# Side-chain replacements in an antibody Fv against a Mycobacteriaceae amidohydrolase

Target, a Mycobacteriaceae amidohydrolase or one domain of it: MTVGIGLAGVHVLRGRDEGDSFQQGYELGRRVVHLVEDGTSPQTACETMVWADQIGRGARYSRAEVQARTAGCLEAVSDVTER

Starting Fv: VH: QVQLQQSGAELVKPGASVKLSCKASGYTFTSYNIYWVKQRPGQGLEWIGEIRMKRDSTNFNEKFKSKATLTVDKSSSTAYMQLSSLTSEDSAVYYCTRGGRNRYWGQGTLVTVSA VL: DIQMTQSPASLSVSVGETVTITCRASENIFNFLAWYQQKQGKSPQLLVYAAHSLADGVPSRFSGSGSGTQYSLKINSLQSEDFGSYYCQHYFSSERTFGGGTKLEIK

The predicted pose of the binder on its target:
């Protein structure tokens, strides 16, 4: 595929930042493991964390991004609490 | 019903050690962390540290890391805190509390350090 | 260390009034904030967790609000049993730091 018009670097870069939503959720999940061990359900802990992160950053995550971040968070919690 | 029953009041001399106990009942002891909290007379609450039951480890407020030692006896569902090298600054009520949403608390143990 | 700054330190109010107590965290605690009530001579009791959620059995006149670094506890239409001390606590990460407390006294 040829890049037509003066913005080749932009075209190449624009899909890549969103591919890390799962990994960013995973990083959030490592920060809430102790809350799950403290009695908060993994789902509640992760949803709270993703929502608060979005608000605190002034970000507007798409539905797919929220789902991916929550899934990453749940994976991190599972990796530590379930073995 | 969940209960955390703490040991009785202690009157101790400076330089001594004391070991406080917190006996849990009414729930699965190893499913929840146990925290310890200090409250000096007329003062606020200070978090001392925790026993992480699932990790078999402890975690401390740095201020208390050399003052307090936290242990458990899982067979008796009892958590312990030993305070060493006591000074008048250690005179306080000490609470144990359980993690989780409901955050049950023991009744507190008064420790008085007096010459 | 995440530091918690709670205000006011004390407040004299009458039954029926509405009060607001605030806590500021030194960094984002992602709504992992609890509020406790301690009546004189008794152990602390949980009022609010996750910044906004009422603990079981807590009357609806209590509400928590805030996000990021700024949080508040509001008590509508104070009752005589509401007097005592109030503490915020973050439970984000491994630290569990309390605010300095607010003593709520009858006027």
């Amino acid at each position: 595929m040829t890049v037509g018009i003066g913005l080749a670097g932009v075209h190449v870069l624009r899909g890549r930042d969103e591919g890390d939503s799962f990994q960013q959720g995973y990083e959030l999940g490592r920060r809430v493991v102790h809350l799950v061990e403290d009695g908060t359900s993994p789902q509640t802990a992760c949803e709270t964390m993703v929502w608060a992160d979005q608000i605190g950053r002034g970000a507007r995550y798409s539905r797919a991004e929220v789902q991916a971040r929550t899934a990453g968070c749940l994976e991190a919690v599972s990796d530590v609490t379930e073995r | 019903q969940v209960q955390l029953q703490q040991s009785g009041a202690e009157l101790v001399k400076p330089g001594a050690s004391v070991k406080l106990s917190c006996k849990a009942s009414g729930y699965t002891f190893t499913s929840y962390n146990i925290y310890w909290v200090k409250q000096r007379p007329g003062q606020g609450l200070e978090w001392i540290g925790e026993i992480r039951m699932k990790r078999d480890s402890t975690n401390f407020n740095e201020k208390f890391k050399s003052k307090a030692t936290l242990t458990v006896d899982k067979s008796s569902s009892t958590a312990y805190m030993q305070l060493s090298s006591l000074t008048s600054e250690d005179s306080a009520v000490y609470y144990c509390t359980r993690g989780g949403r409901n955050r049950y608390w023991g009744q507190g143990t008064l420790v008085t350090v007096s010459a | 260390d995440i530091q918690m700054t709670q205000s006011p330190a004390s407040l004299s109010v009458s039954v029926g009034e509405t009060v607001t107590i605030t806590c500021r965290a030194s960094e984002n605690i992602f709504n992992f904030l609890a509020w406790y009530q301690q009546k004189q001579g008794k152990s602390p009791q949980l009022l609010v967790y996750a910044a906004h959620s009422l603990a079981d059995g807590v009357p609806s006149r209590f509400s928590g609000s805030g996000s990021g670094t700024q949080y508040s506890l509001k008590i509508n239409s104070l009752q005589s049993e509401d007097f005592g001390s109030y503490y915020c606590q973050h439970y984000f990460s491994s630290e569990r730091t309390f605010g300095g407390g607010t003593k709520l006294e009858i006027k």

The site comprised helical residues between L28 and D38 and between T48 and G56, plus loop residues G39 and T40. VH faced the acidic pair E37 and D38, while VL covered a largely hydrophobic patch around L35, M49 and W51.

All structures and binding outcomes here were predicted in silico, not measured. Binder residues carry VH or VL, target residues have no prefix, and numbering is sequential along each chain. Each round was compared with the incumbent, the best design up to that point.

## 1. VL S93Q

VL S93, in CDR-L3, grazed H34. Its replacement with glutamine was computed to be unfavorable. The variant could not be placed reliably, and the serine's marginal contact offered no explanation.

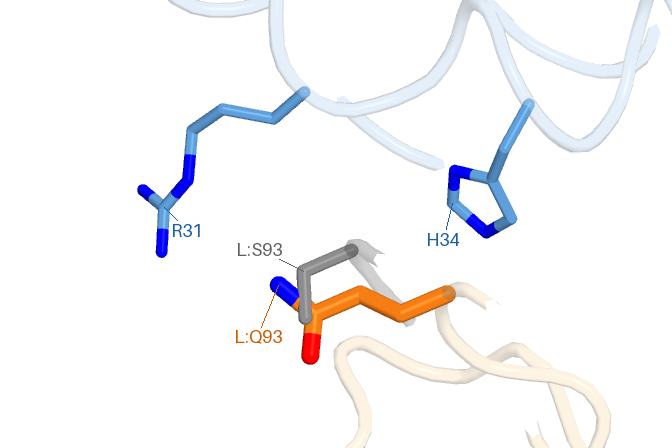
VL S93Q near R31 and H34, with the old side chain gray, the new one orange and target residues blue. Here and below, any dashes link polar atoms that lie close in one sampled model; only those that persist from model to model count as bonds in the text.

## 2. VL Y91T

VL Y91, also in CDR-L3, rested against L35. Threonine here was predicted to diminish binding. No dependable pose emerged, but a short, branched side chain probably could not cover the leucine as the ring had.

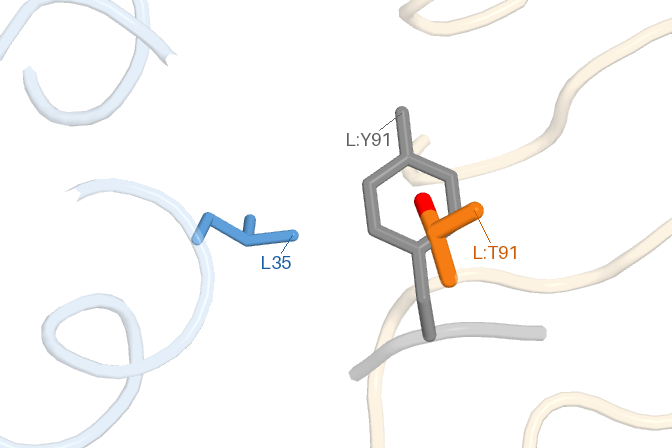
VL Y91T beside L35.

## 3. VH R101H

VH R101, in CDR-H3, had no consistent contact with the target. Histidine was predicted to boost binding greatly, and this variant became the incumbent. The new ring only brushed D38, T40 and T44, too little to explain the gain. A compact, mostly neutral residue may have suited the loop better than a long, charged one.

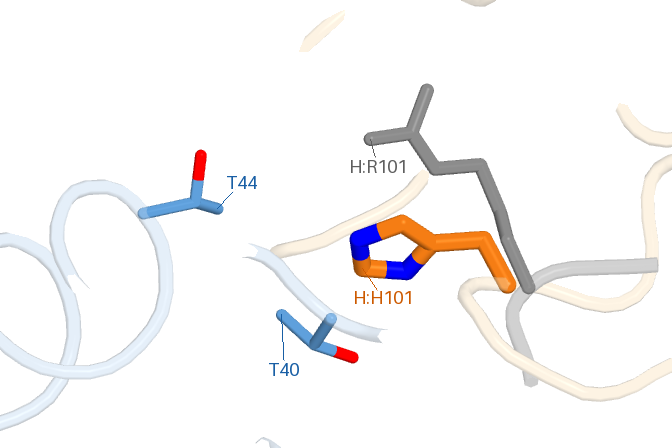
VH R101H with T40 and T44.

## 4. VL F30Y and VL Y91E

In the incumbent, VL F30 of CDR-L1 lay against R31, M49, A52 and D53, and VL Y91 covered L35. The two replacements together were expected to hurt. VL Y30 retained only M49 and A52, and VL E91 scarcely reached L35. A carboxylate is a poor partner for leucine, although either change could have been responsible.

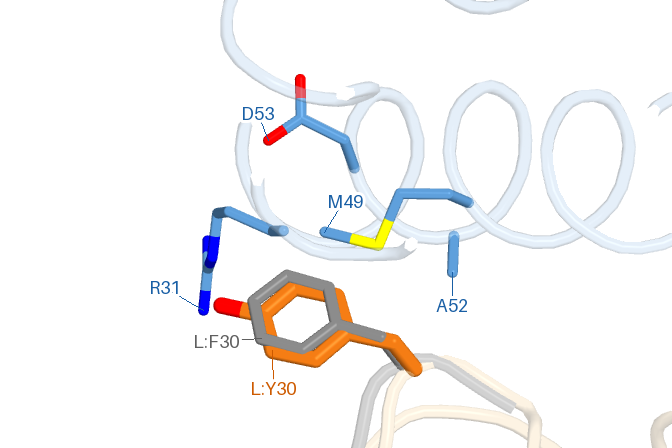
VL F30Y among R31, M49, A52 and D53.

## 5. VL A51F

VL A51, in CDR-L2, made no lasting target contact. The prediction for phenylalanine was deleterious. The ring did meet the target's W51, so the contacts left the result unexplained; its bulk may have strained the short loop.

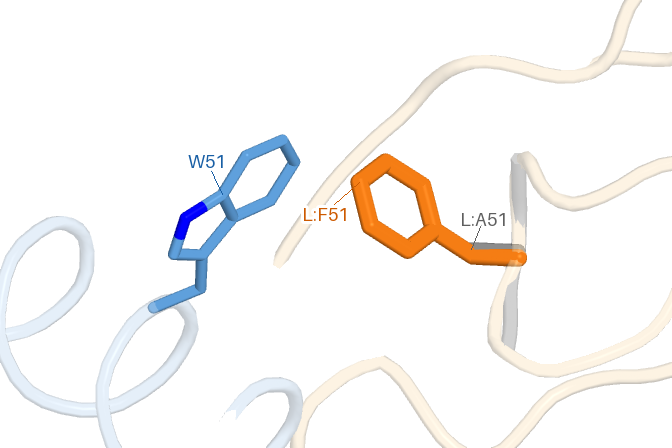
VL A51F next to target W51.

## 6. VL Y91H

Histidine replaced the VL Y91 ring that lay on L35. This was computed to be unfavorable. VL H91 made only glancing contact with L35, and VL F30 lost D53. All three replacements tried here were smaller than tyrosine, suggesting that the leucine needed a broad aromatic face.

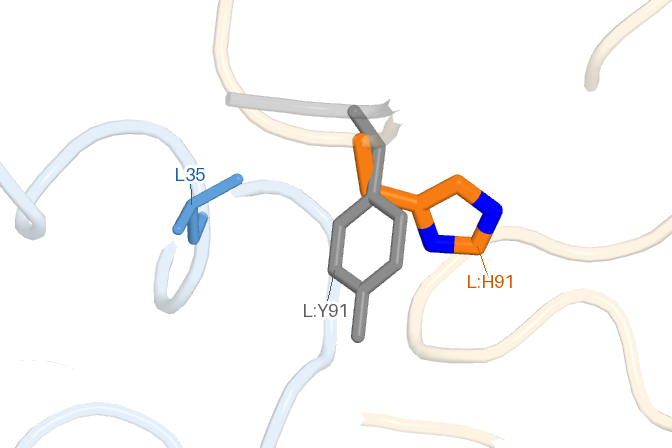
VL Y91H beside L35.

## 7. VH S31K and VH G100T

VH S31, in CDR-H1, skimmed E37, D38 and G39, while VH G100, in CDR-H3, hydrogen-bonded through its backbone to both the backbone and side chain of D38. The pair was predicted to diminish binding sharply. The complex could not be modelled with confidence. Threonine may have disrupted a close backbone approach that glycine allowed, but the lysine's share was unknown.

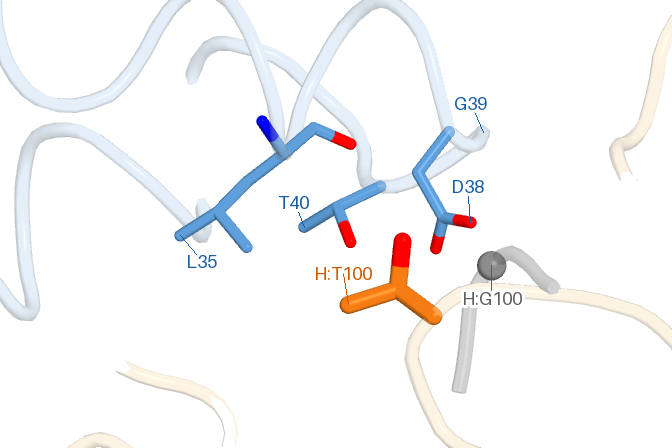
VH G100T laid onto the incumbent's pose, with L35, D38, G39 and T40.

## 8. VL N31L and VL F32L

In CDR-L1, VL N31 touched A52, and VL F32 nestled among V32, L35, T48 and M49. Leucine at both positions was expected to hurt considerably. VL L31 contacted W51 and A52, but VL L32 kept only L35 and M49. Elsewhere, VL Y91 gained a backbone hydrogen bond to H34, VL F30 lost D53, and VH R55 approached the like-charged R83. Poorer filling of the hydrophobic patch was one plausible cause.

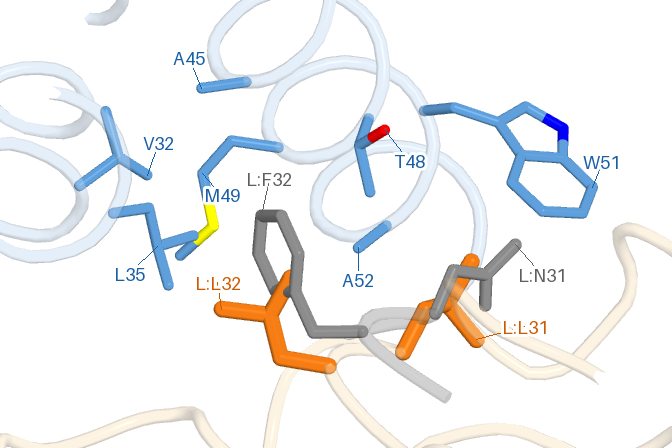
VL F32L and VL N31L with V32, L35, T48, M49, W51 and A52.

## 9. VL F32K and VL Y49R

VL F32 occupied that same patch, whereas the framework residue VL Y49 had no stable contact. Introducing the two basic residues was predicted to be strongly deleterious. No reliable pose resulted. Burying lysine among nonpolar side chains would be costly, though the arginine may also have contributed.

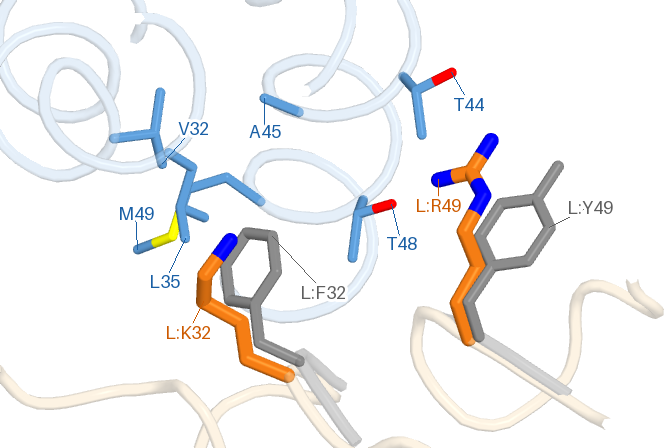
VL F32K and VL Y49R laid onto the incumbent's pose, near V32, L35, T48 and M49.

## 10. VH Y35R and VL F32Y

VH Y35, by CDR-H1, lay against D38 and hydrogen-bonded to it; VL F32 contacted V32, L35, T48 and M49. The combination was computed to be highly unfavorable. The variant's placement was uncertain. Arginine could in principle pair with D38, but changing residues on both sides of the interface left the cause unresolved.

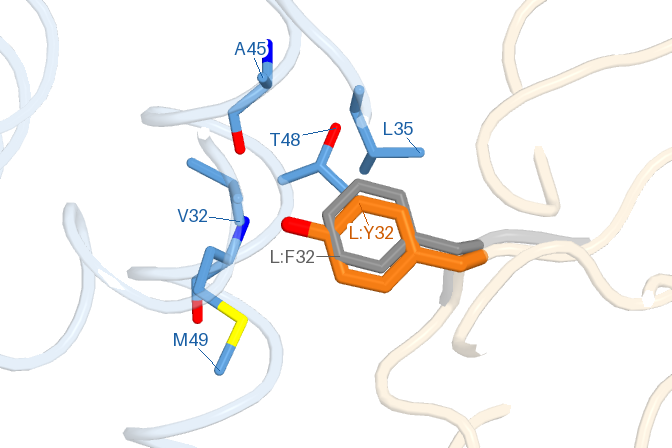
VL F32Y laid onto the incumbent's pose, near V32, L35, T48 and M49.

## 11. VH Y35T

Here VH Y35, the partner of D38, was replaced alone. Threonine was predicted to diminish binding substantially. It held no persistent target contact, and VL F30 lost D53. Together with round 10, this suggested that D38 needed the tyrosine's rigid ring and precisely placed hydroxyl.

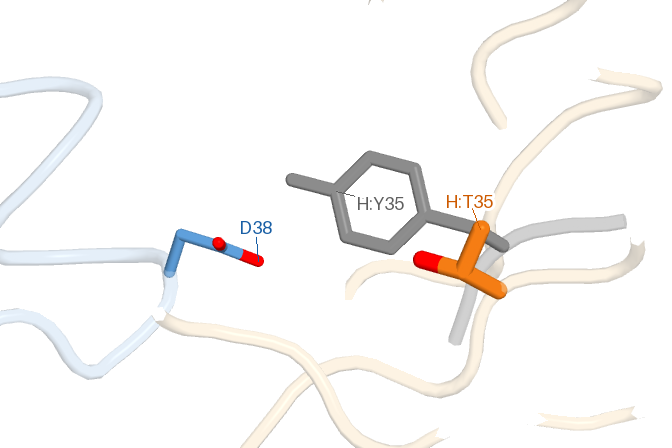
VH Y35T with D38.

## 12. VL F92D

VL F92, in CDR-L3, leaned on R31 and M49 and made a backbone hydrogen bond to H34. Aspartate was predicted to be beneficial, and the replacement joined VH R101H in the incumbent. VL D92 formed a salt bridge with R31. VH K54 and VL N31 gained hydrogen bonds to the backbones of V36 and A52, respectively, and VL F32 picked up R31, while VL F30 gave up M49, A52 and D53. Charge pairing and the accompanying rearrangement apparently outweighed the lost packing.

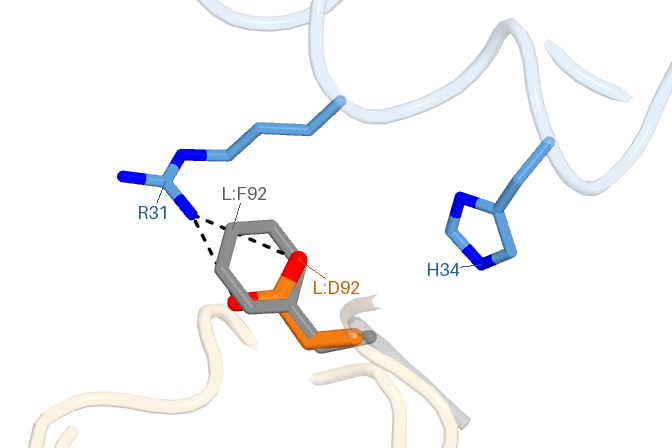
VL F92D with R31 and H34, the old binder laid onto the new pose.

## 13. VL S53A and VL S93R

VL S53, in CDR-L2, lightly touched W51, as VL S93 did H34. These replacements were expected to help, and both were carried forward. VL A53 settled against W51, a sensible match of methyl group and indole. VL R93, however, sat near the like-charged R31, while VL F32 and VL Y91 lost contacts with H34. The alanine offered the simpler explanation, but neither replacement was tested alone.

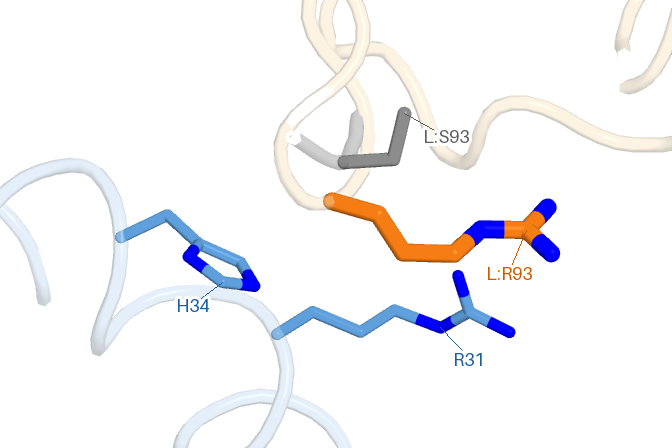
VL S93R near R31 and H34.

## 14. VH R55Y and VL F32Y

VH R55, in CDR-H2, formed a salt bridge with E37, and VL F32 now contacted R31, V32, L35 and M49. Tyrosine at both positions was computed to be very unfavorable. VH Y55 lay against E37 and hydrogen-bonded to it, without the charge pairing. VL Y32 hydrogen-bonded to the R31 backbone and exchanged V32 for H34. The lost salt bridge, a hydroxyl in the nonpolar patch, or both could have been responsible.

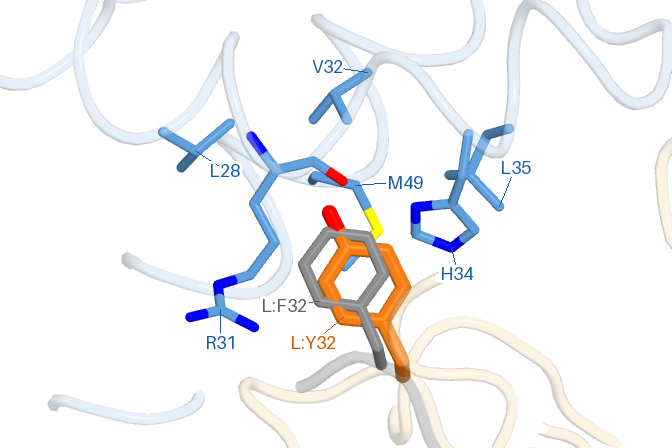
VL F32Y among R31, V32, H34, L35 and M49.

## 15. VL F32S

VL F32, in contact with R31, V32, L35 and M49, was replaced by itself. Serine was expected to hurt. It only grazed M49, and VL A50 lost that residue, although VL Y91 regained its backbone hydrogen bond to H34. Losing the ring's nonpolar coverage was the likely cause.

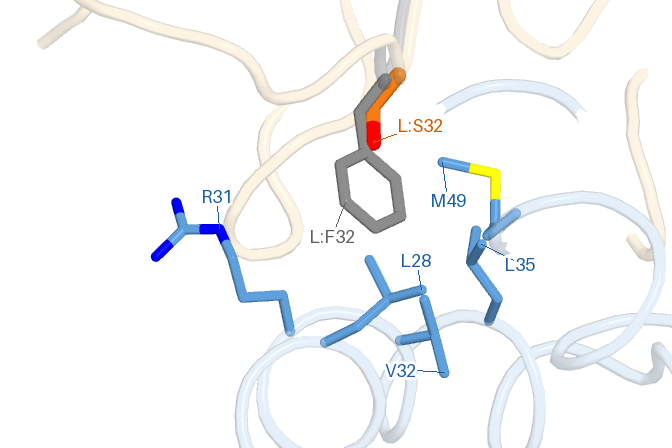
VL F32S with L28, R31, V32, L35 and M49.

## Final design and target preferences

The best design came from round 13 and carried VH R101H, VL S53A, VL F92D and VL S93R. It had a confidently modelled interface and was predicted to bind far better than the starting Fv.

Final Fv: VH: QVQLQQSGAELVKPGASVKLSCKASGYTFTSYNIYWVKQRPGQGLEWIGEIRMKRDSTNFNEKFKSKATLTVDKSSSTAYMQLSSLTSEDSAVYYCTRGGHNRYWGQGTLVTVSA VL: DIQMTQSPASLSVSVGETVTITCRASENIFNFLAWYQQKQGKSPQLLVYAAHALADGVPSRFSGSGSGTQYSLKINSLQSEDFGSYYCQHYDRSERTFGGGTKLEIK

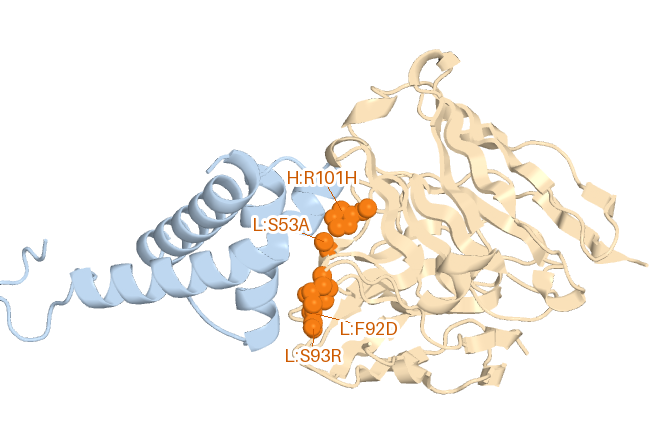
The final complex, with the target pale blue, the binder pale orange and side chains that differ from the start as orange spheres.

The predictions favored a polar grip on the acidic pair. D38 was held by tyrosine at VH 35 and the backbones of VH N33 and VH G100, and E37 by arginine at VH 55, though the evidence for VH 55 and VH 100 came from paired replacements. Histidine was much preferred to arginine at VH 101, for reasons the contacts did not reveal.

On the VL side, they favored phenylalanine at VL 32 and tyrosine at VL 91 over the hydrophobic patch around L35, and aspartate at VL 92 opposite R31. Alanine at VL 53, against W51, and arginine at VL 93 were supported only as a pair. The changes to avoid were shrinking or charging the aromatic residues at VH 35, VL 32 and VL 91, adding bulk at VL 51, and placing glutamine at VL 93.